Designing a nanobody against a DUF4219 domain-containing protein

The target is the DUF4219 domain-containing protein from Araneus ventricosus: MEVNSSIPVLTQNNWNTWKRDMQVLLMHYGCWQFIIKTEPVDPDVGSTYKEKYDFQLRKDRTPTLIYTNISSELKSLISDTTDGAVAWKILKNHFEAMTREHG

The starting nanobody, numbered sequentially along its chain, is: QVQLVESGGGLVQPGGSLRLSCAASGSTFSDYVMGWYRQAPGKQRELVAHILSSGLAYYADSVKGRFTISRDNAKNTVYLQMNSLKPEDTAVYYCNELDFDPDSPELRIPPEESSWGQGTQVTVSS

Structure prediction before any mutation:
């Protein structure tokens, strides 16, 4: 699949737009399953080498796609994780705590 | 409620071009991922192209290099420029927002009972 342009990087001001675009990008690469963790953990015994390789490639790509599409200021939030779901949760909690109603 | 009106279809010879338009009325258009879909007689509706709110575009393999999706957020309009048309492109073309569930691993087309417009007929015939 070819990408004609990149999405804007995540900044402090574009979380809602960025998360929607990133979700679609991750779905396109077959990576969104590693954010939601509702898929089988690993390919089972009946899987071919190609299927196991593809699964691992997509699993490794997921955090990379997130990391390379956020601004350098925000990279420190997720620099210690190699798990896409953890990276996503950290960003989501960061931005959605900021949008809480002021009492 | 968002309403979608497709236009620009017609009869064209193989190798010809058409430009489809999809006008949206209602809420903030720029926050949506938009797609063009098509349905040929006797077939299921299929995704042709979609465009992210950022302007990043994706295409079905059958149309890559021939079709271009674009959006004008100021006019709440999505376009599909179709070049080098083939008889296989004959279908009713629809636009809609992409239906996806954040808890689903994959993109899905909107349900058949969703808010589809009437579509615009494209016929490629000599």

Every structure and binding outcome here comes from computed prediction, not from measurement.

Design 1. Where does the S53->H variant stand in predicted binding relative to the template, the best design so far? Prediction: About level with it. Neither serine nor histidine at this CDR2 position gives the binder a reliably modelled placement, so there are no contacts to compare. The starting sequence remains the template.

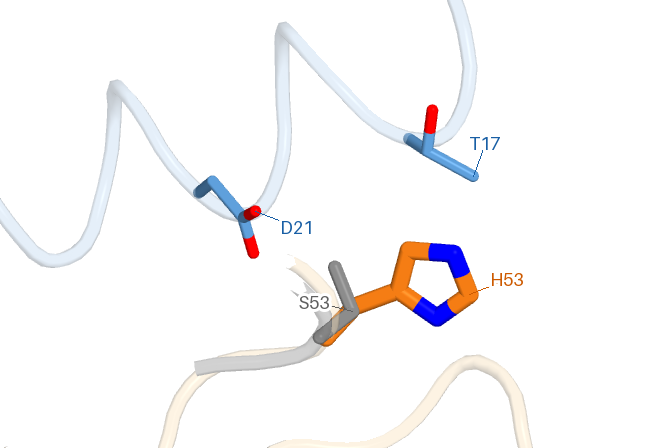
S53->H near target T17 and D21, with the old side chain in gray, the new one in orange and target residues in blue. These views use one predicted model apiece and draw its polar contacts as dashes; some don't hold up in repeat predictions, and the text doesn't count them.

Design 2. In which direction does P105->G push predicted binding? Prediction: Downward. Glycine in place of proline may loosen CDR3, but neither version docks convincingly, so contacts cannot explain the loss. P105 stays.

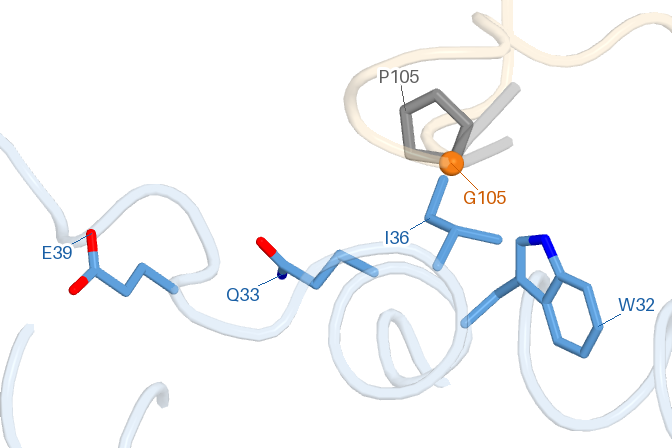
P105->G with target W32, Q33, I36 and E39.

Design 3. Is the variant with L56->Q and Y58->S expected to be affinity-enhancing, affinity-reducing or neutral? Prediction: Affinity-reducing. Both mutations trade hydrophobic CDR2 surface for polar groups. With the binding mode still uncertain, the loss cannot be traced to either, and both are dropped.

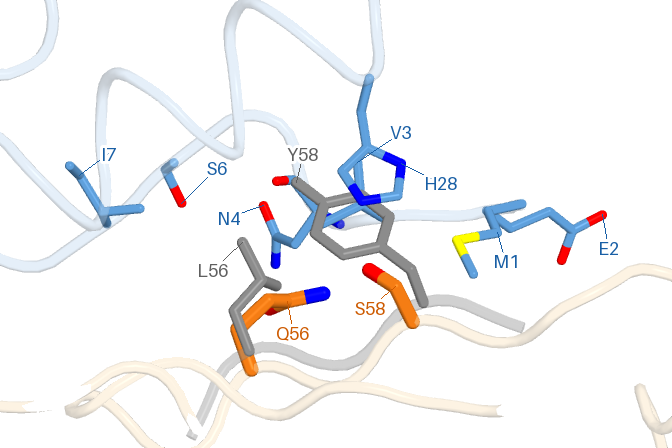
L56->Q and Y58->S with target N4, S6, I7 and H28.

Design 4. How do L52->M and L56->I alter the modelled interaction with the target? Prediction: The interaction is diminished. These CDR2 mutations keep the greasy character and change the shape, but there is again no dependable structure to show why that hurts. Both leucines stay.

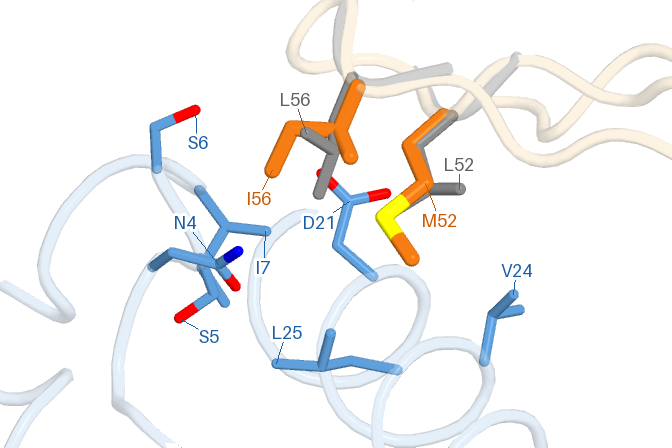
L52->M and L56->I with target S6, I7, D21, V24 and L25.

Design 5. Where does the S54->L variant stand relative to the template? Prediction: Ahead of it. The binder now takes up a well-defined position, with L54 of CDR2 resting against I7 and P8 in a loop of the target. Leucine offers these nonpolar residues a hydrophobic surface that serine lacks, which probably helps anchor the binder. This design becomes the template.

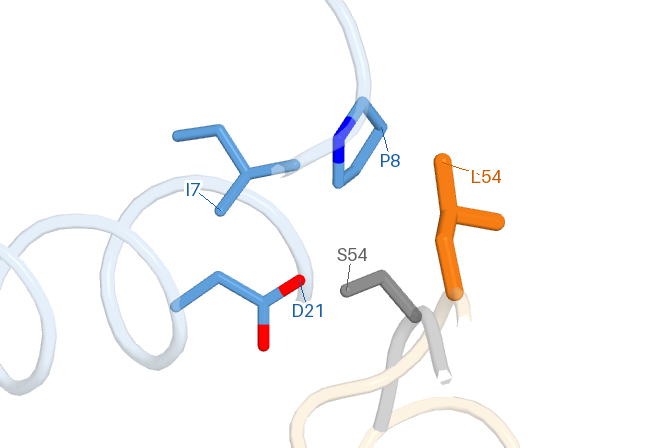
S54->L with target I7, P8 and D21.

Design 6. Which way do S53->T and S104->R move predicted binding? Prediction: Upward. Binder T53 keeps serine's backbone and side-chain hydrogen bonds to target D21 and adds packing against it, plausibly through the extra methyl group. In CDR3, S104 gives up a backbone hydrogen bond to target W32, and R104 lies against target M27 instead.

Nearby, target R20 gains a hydrogen bond from binder Y32 and a salt bridge with binder D99. Binder F100 moves from R20 to target W32, while binder H50 loses its packing with target H28. The gain belongs to the pair of mutations, and both enter the template.

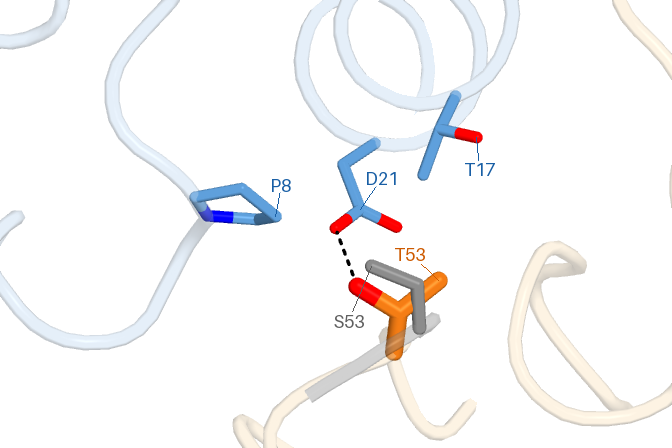
S53->T with target P8, T17 and D21.

Design 7. Are Y32->R and F100->L together affinity-enhancing, affinity-reducing or neutral? Prediction: Strongly affinity-reducing. In CDR1, Y32 leans on target R20 and hydrogen-bonds to it, whereas R32 puts a positive charge beside that arginine. The salt bridge from binder D99 also disappears. In CDR3, F100 sits among target K19, Q23, W32 and W88, but the smaller L100 meets R20 and V24 instead. Charge repulsion and lost aromatic packing could each contribute. The template is unchanged.

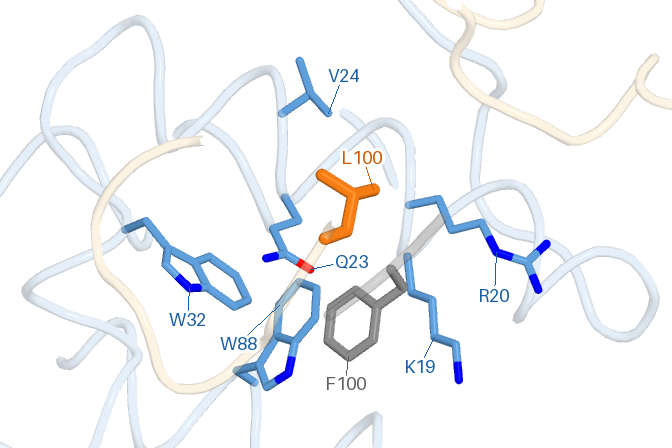
F100->L with target K19, R20, Q23, V24, W32 and W88.

Design 8. What does D101->G do to the modelled interaction? Prediction: It leaves it essentially unaltered. This CDR3 residue hydrogen-bonds to target Q23 through its backbone, which glycine can do too. New contacts from binder P102 to target W88 and K92, and a salt bridge from binder D103 to K92, seem to offset the loss of binder Y32's hydrogen bond and some of F100's packing. The template keeps D101.

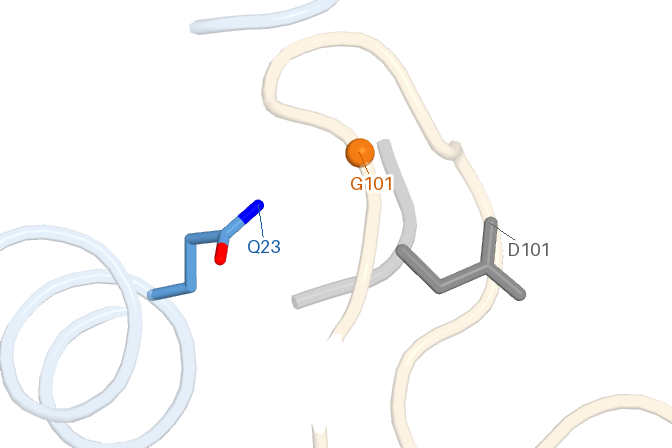
D101->G with target Q23.

Design 9. Where does the variant with D31->F and V33->I stand against the template? Prediction: Far behind it. In the template's CDR1, D31 makes a backbone hydrogen bond to target R20, and V33 fits against target R20, D21 and V24. The variant no longer docks reliably. Extra bulk may crowd this helical surface, or removing a negative charge near R20 may matter. Neither mutation is kept.

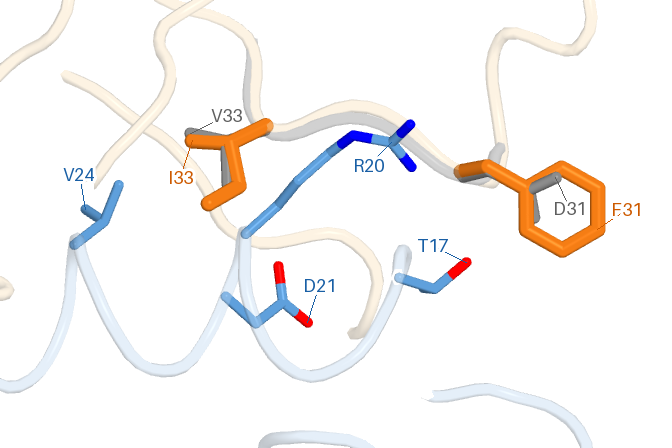
D31->F and V33->I, overlaid on the template's pose, with target T17, R20, D21 and V24.

Design 10. In which direction do L52->F and D101->E push predicted binding? Prediction: Sharply downward. Binder L52 sits against target D21 and V24, and binder D101 supplies the backbone bond to target Q23. With both replaced, the model finds no trustworthy arrangement. A rigid ring may not fit where leucine does, though this design alone cannot separate the mutations. Both are discarded.

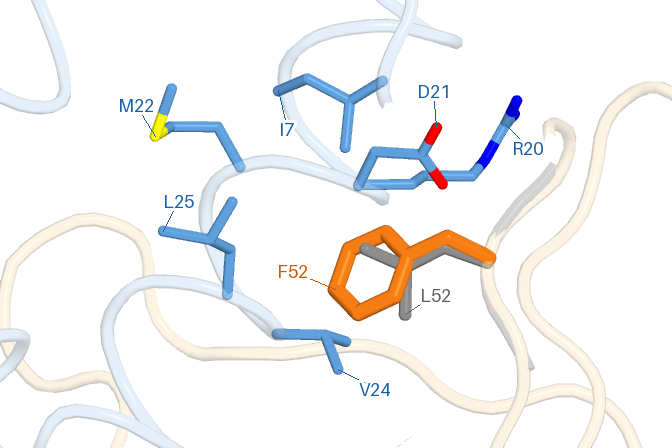
L52->F, overlaid on the template's pose, with target I7, D21, V24 and L25.

Design 11. How should F100->H be classed in its expected effect on affinity? Prediction: Strongly affinity-reducing. Histidine only grazes target Q23, giving up phenylalanine's contacts with target K19, W32 and W88. Binder R104 and L107 also lose packing with target M27 and H28 respectively, although binder R108 reaches M27. Since leucine also leaves this site in design 7, it appears to need a large ring that is hydrophobic as well. F100 stays.

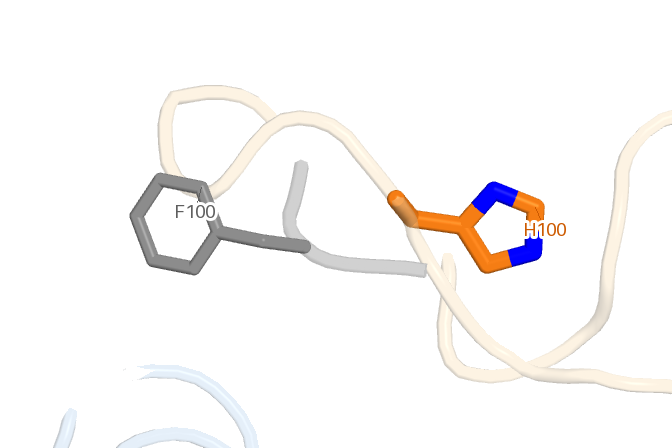
F100->H, with the template laid onto the variant's pose and no target residue near enough to draw.

Design 12. How does D101->E alone alter the modelled interaction? Prediction: It leaves it about the same. The backbone hydrogen bond to target Q23 persists, as it does with glycine, so the side chain seems to matter little. This points to L52->F as the likelier cause of the loss in design 10. The template is unchanged.

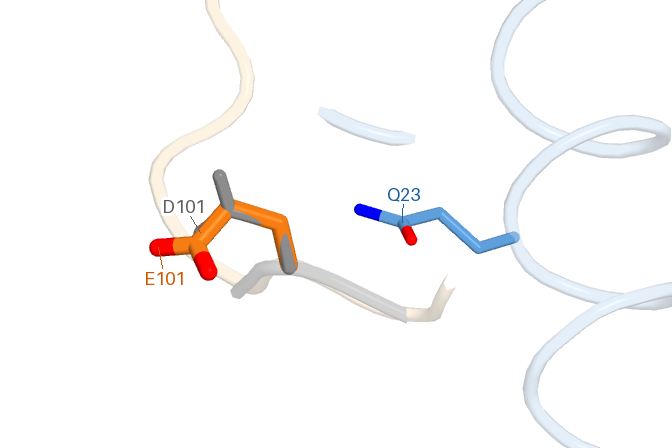
D101->E with target Q23.

Design 13. Where do Y58->V and P102->V place the binder relative to the template? Prediction: Far behind it. Binder V58 still touches target H28, as tyrosine does. Binder P102 only brushes target Q23, W32 and I36, while V102 makes a backbone hydrogen bond to W32. However, the binder shifts: its F100 leaves target K19 and W32 for M27, and its Y32 loses the hydrogen bond to target R20. The new bond apparently cannot pay for this rearrangement, and neither mutation is kept.

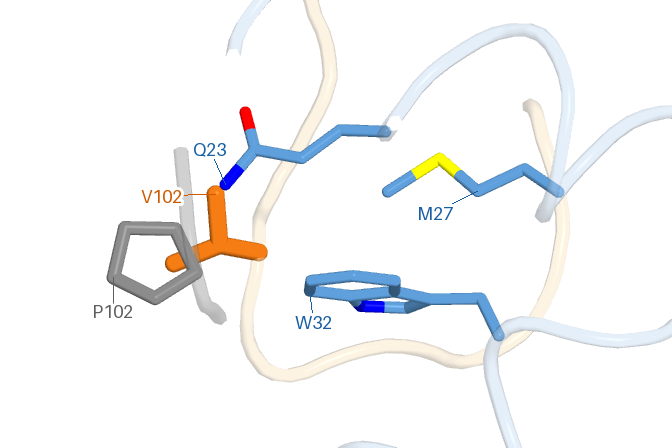
P102->V with target Q23, M27 and W32.

Design 14. Which way does Y58->N push predicted binding? Prediction: Steeply downward. The binder's tyrosine lies against target H28, and with a short polar amide in its place the docking becomes uncertain. A broad aromatic surface seems important here, which also fits the losses in designs carrying serine or valine at this position. The mutation is rejected.

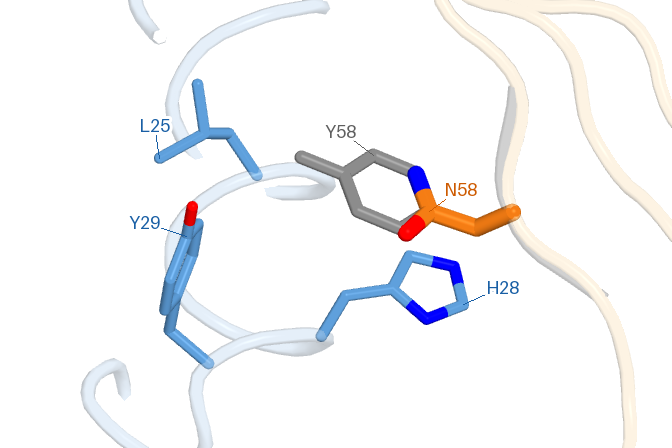
Y58->N, overlaid on the template's pose, with target L25, H28 and Y29.

Design 15. Is the combination of T53->S and L54->F affinity-enhancing, affinity-reducing or neutral? Prediction: Strongly affinity-reducing. The template's T53 bonds to target D21 and its L54 nestles against target S6, I7 and P8, but the variant has no dependable binding mode. Serine at 53 is compatible with docking in design 5, so suspicion falls on the bulkier F54, though it is not tested alone. The template stands.

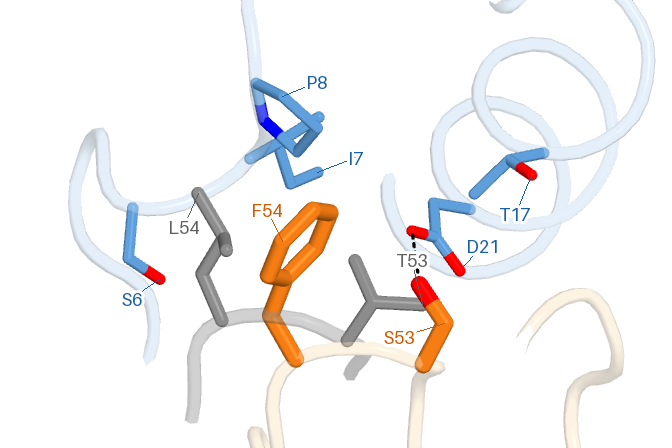
T53->S and L54->F with target S6, I7, P8, T17 and D21.

Design 16. How do V33->T and D99->N change the modelled interaction? Prediction: It is greatly diminished. Binder T33 gains a hydrogen bond to target D21 but loses valine's packing with target R20, D21 and V24. The uncharged N99 cannot keep the CDR3 salt bridge to R20 and makes no lasting contact, and binder Y32's hydrogen bond to R20 goes too. Both mutations nearly preserve shape, suggesting that hydrophobicity at 33, charge at 99 or both are needed. Neither is kept.

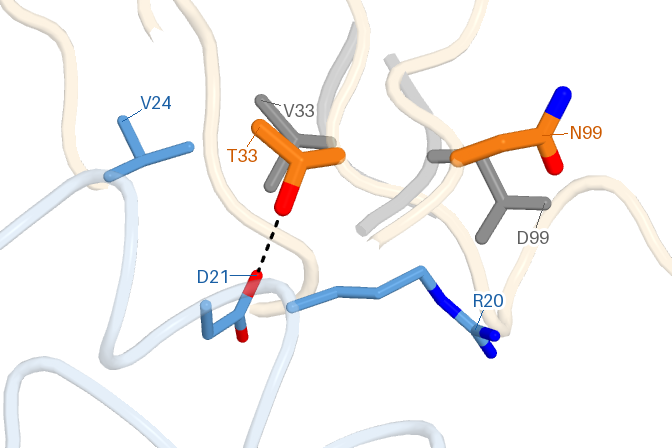
V33->T and D99->N with target R20, D21 and V24.

Design 17. Where does the T53->F variant stand relative to the template? Prediction: Far behind it. Phenylalanine lacks the hydroxyl that threonine offers target D21 and brings a large ring to a close polar contact, which probably explains why the binder no longer settles in place. Histidine may be neutral in design 1 only because there is no defined interface to disturb. T53 stays.

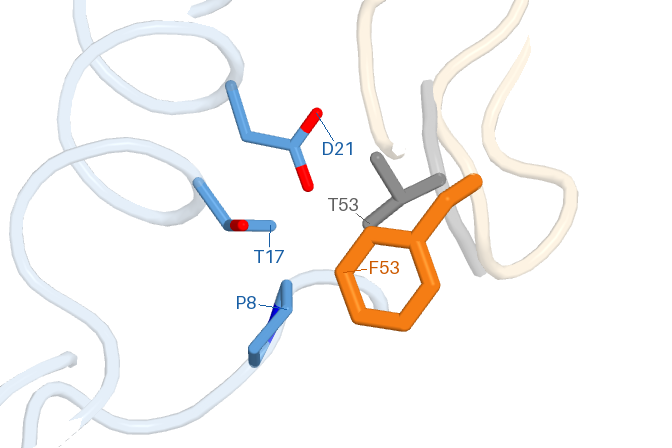
T53->F, overlaid on the template's pose, with target P8, T17 and D21.

Design 18. In which direction do P102->V and L107->A push predicted binding? Prediction: Downward. In CDR3, L107 covers target V24, M27 and H28, whereas alanine just skims Q23 and M27. Binder V102 loses even proline's light contacts, and the hydrogen bonds from binder Y32 and D101 disappear. Lost hydrophobic cover is a plausible cause, but valine at 102 may contribute. Both mutations are dropped.

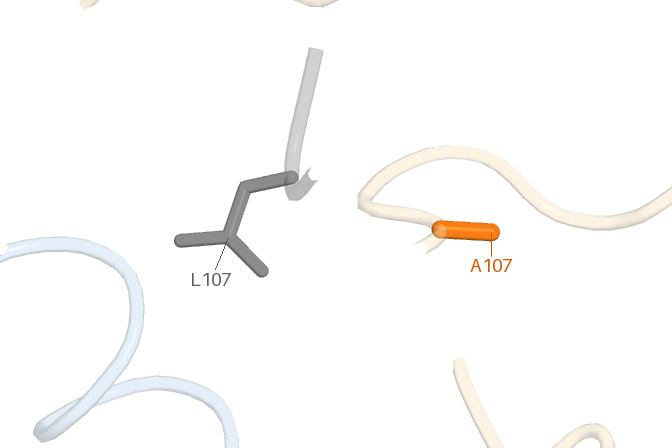
L107->A, with the template laid onto the variant's pose and no target residue near enough to draw.

Design 19. Are Y58->F and R108->D together affinity-enhancing, affinity-reducing or neutral? Prediction: Affinity-enhancing. Binder F58 keeps the ring against target H28 and also reaches target L25, a nonpolar neighbor that may suit a ring without a hydroxyl. Position 108 in CDR3 has no persistent target contact as either residue, but reversing its charge could act indirectly, so the credit cannot be divided. Both mutations enter the template.

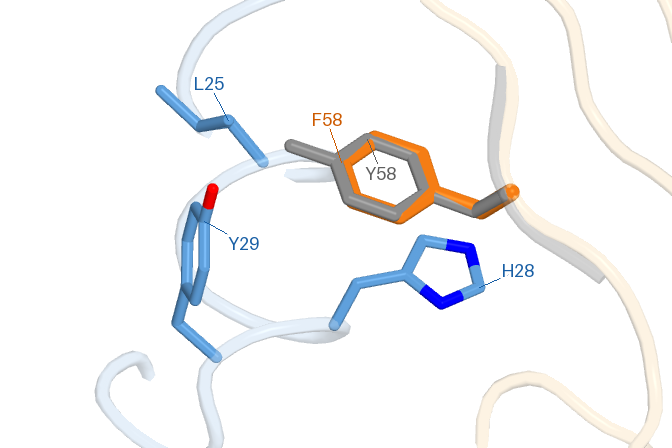
Y58->F with target L25, H28 and Y29.

The best design overall is design 19, which carries S53->T, S54->L, Y58->F, S104->R and R108->D. It has a confidently modelled interface and is predicted to bind far better than the start. Its sequence is: QVQLVESGGGLVQPGGSLRLSCAASGSTFSDYVMGWYRQAPGKQRELVAHILTLGLAFYADSVKGRFTISRDNAKNTVYLQMNSLKPEDTAVYYCNELDFDPDRPELDIPPEESSWGQGTQVTVSS

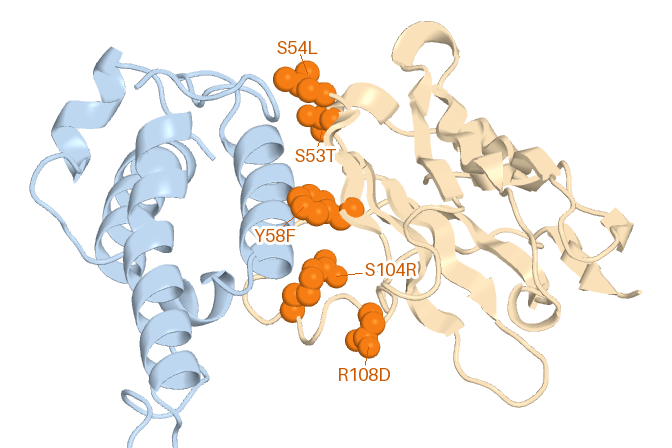
The final complex, with the target in pale blue, the binder in pale orange and side chains that differ from the start as orange spheres.

The predictions favor a binder that satisfies the charged pair R20 and D21 on the target's helical surface and covers the nonpolar patches around them. Target R20 is served by an acidic side chain at binder position 99, tyrosine at 32 and the backbone of 31. Target D21 suits a small hydroxyl-bearing residue at 53, threonine in the best design.

Around this polar center, the models prefer closely sized hydrophobic groups. Binder L54 meets the target's S6, I7 and P8 loop, binder V33 and L52 cover target V24, and binder L107 lies over target M27 and H28. Aromatic rings are favored at binder position 100, against target W32 and W88, and at 58, against target L25 and H28. Binder position 101 works through its backbone and tolerates glycine or glutamate.

The clearest things to avoid, each tested alone, are phenylalanine at binder position 53, asparagine at 58 and histidine at 100. Paired mutations also argue, less directly, against a positive charge or a lost acid beside target R20, added bulk at binder positions 31, 33, 52 and 54, valine at 102 and a trimmed side chain at 107.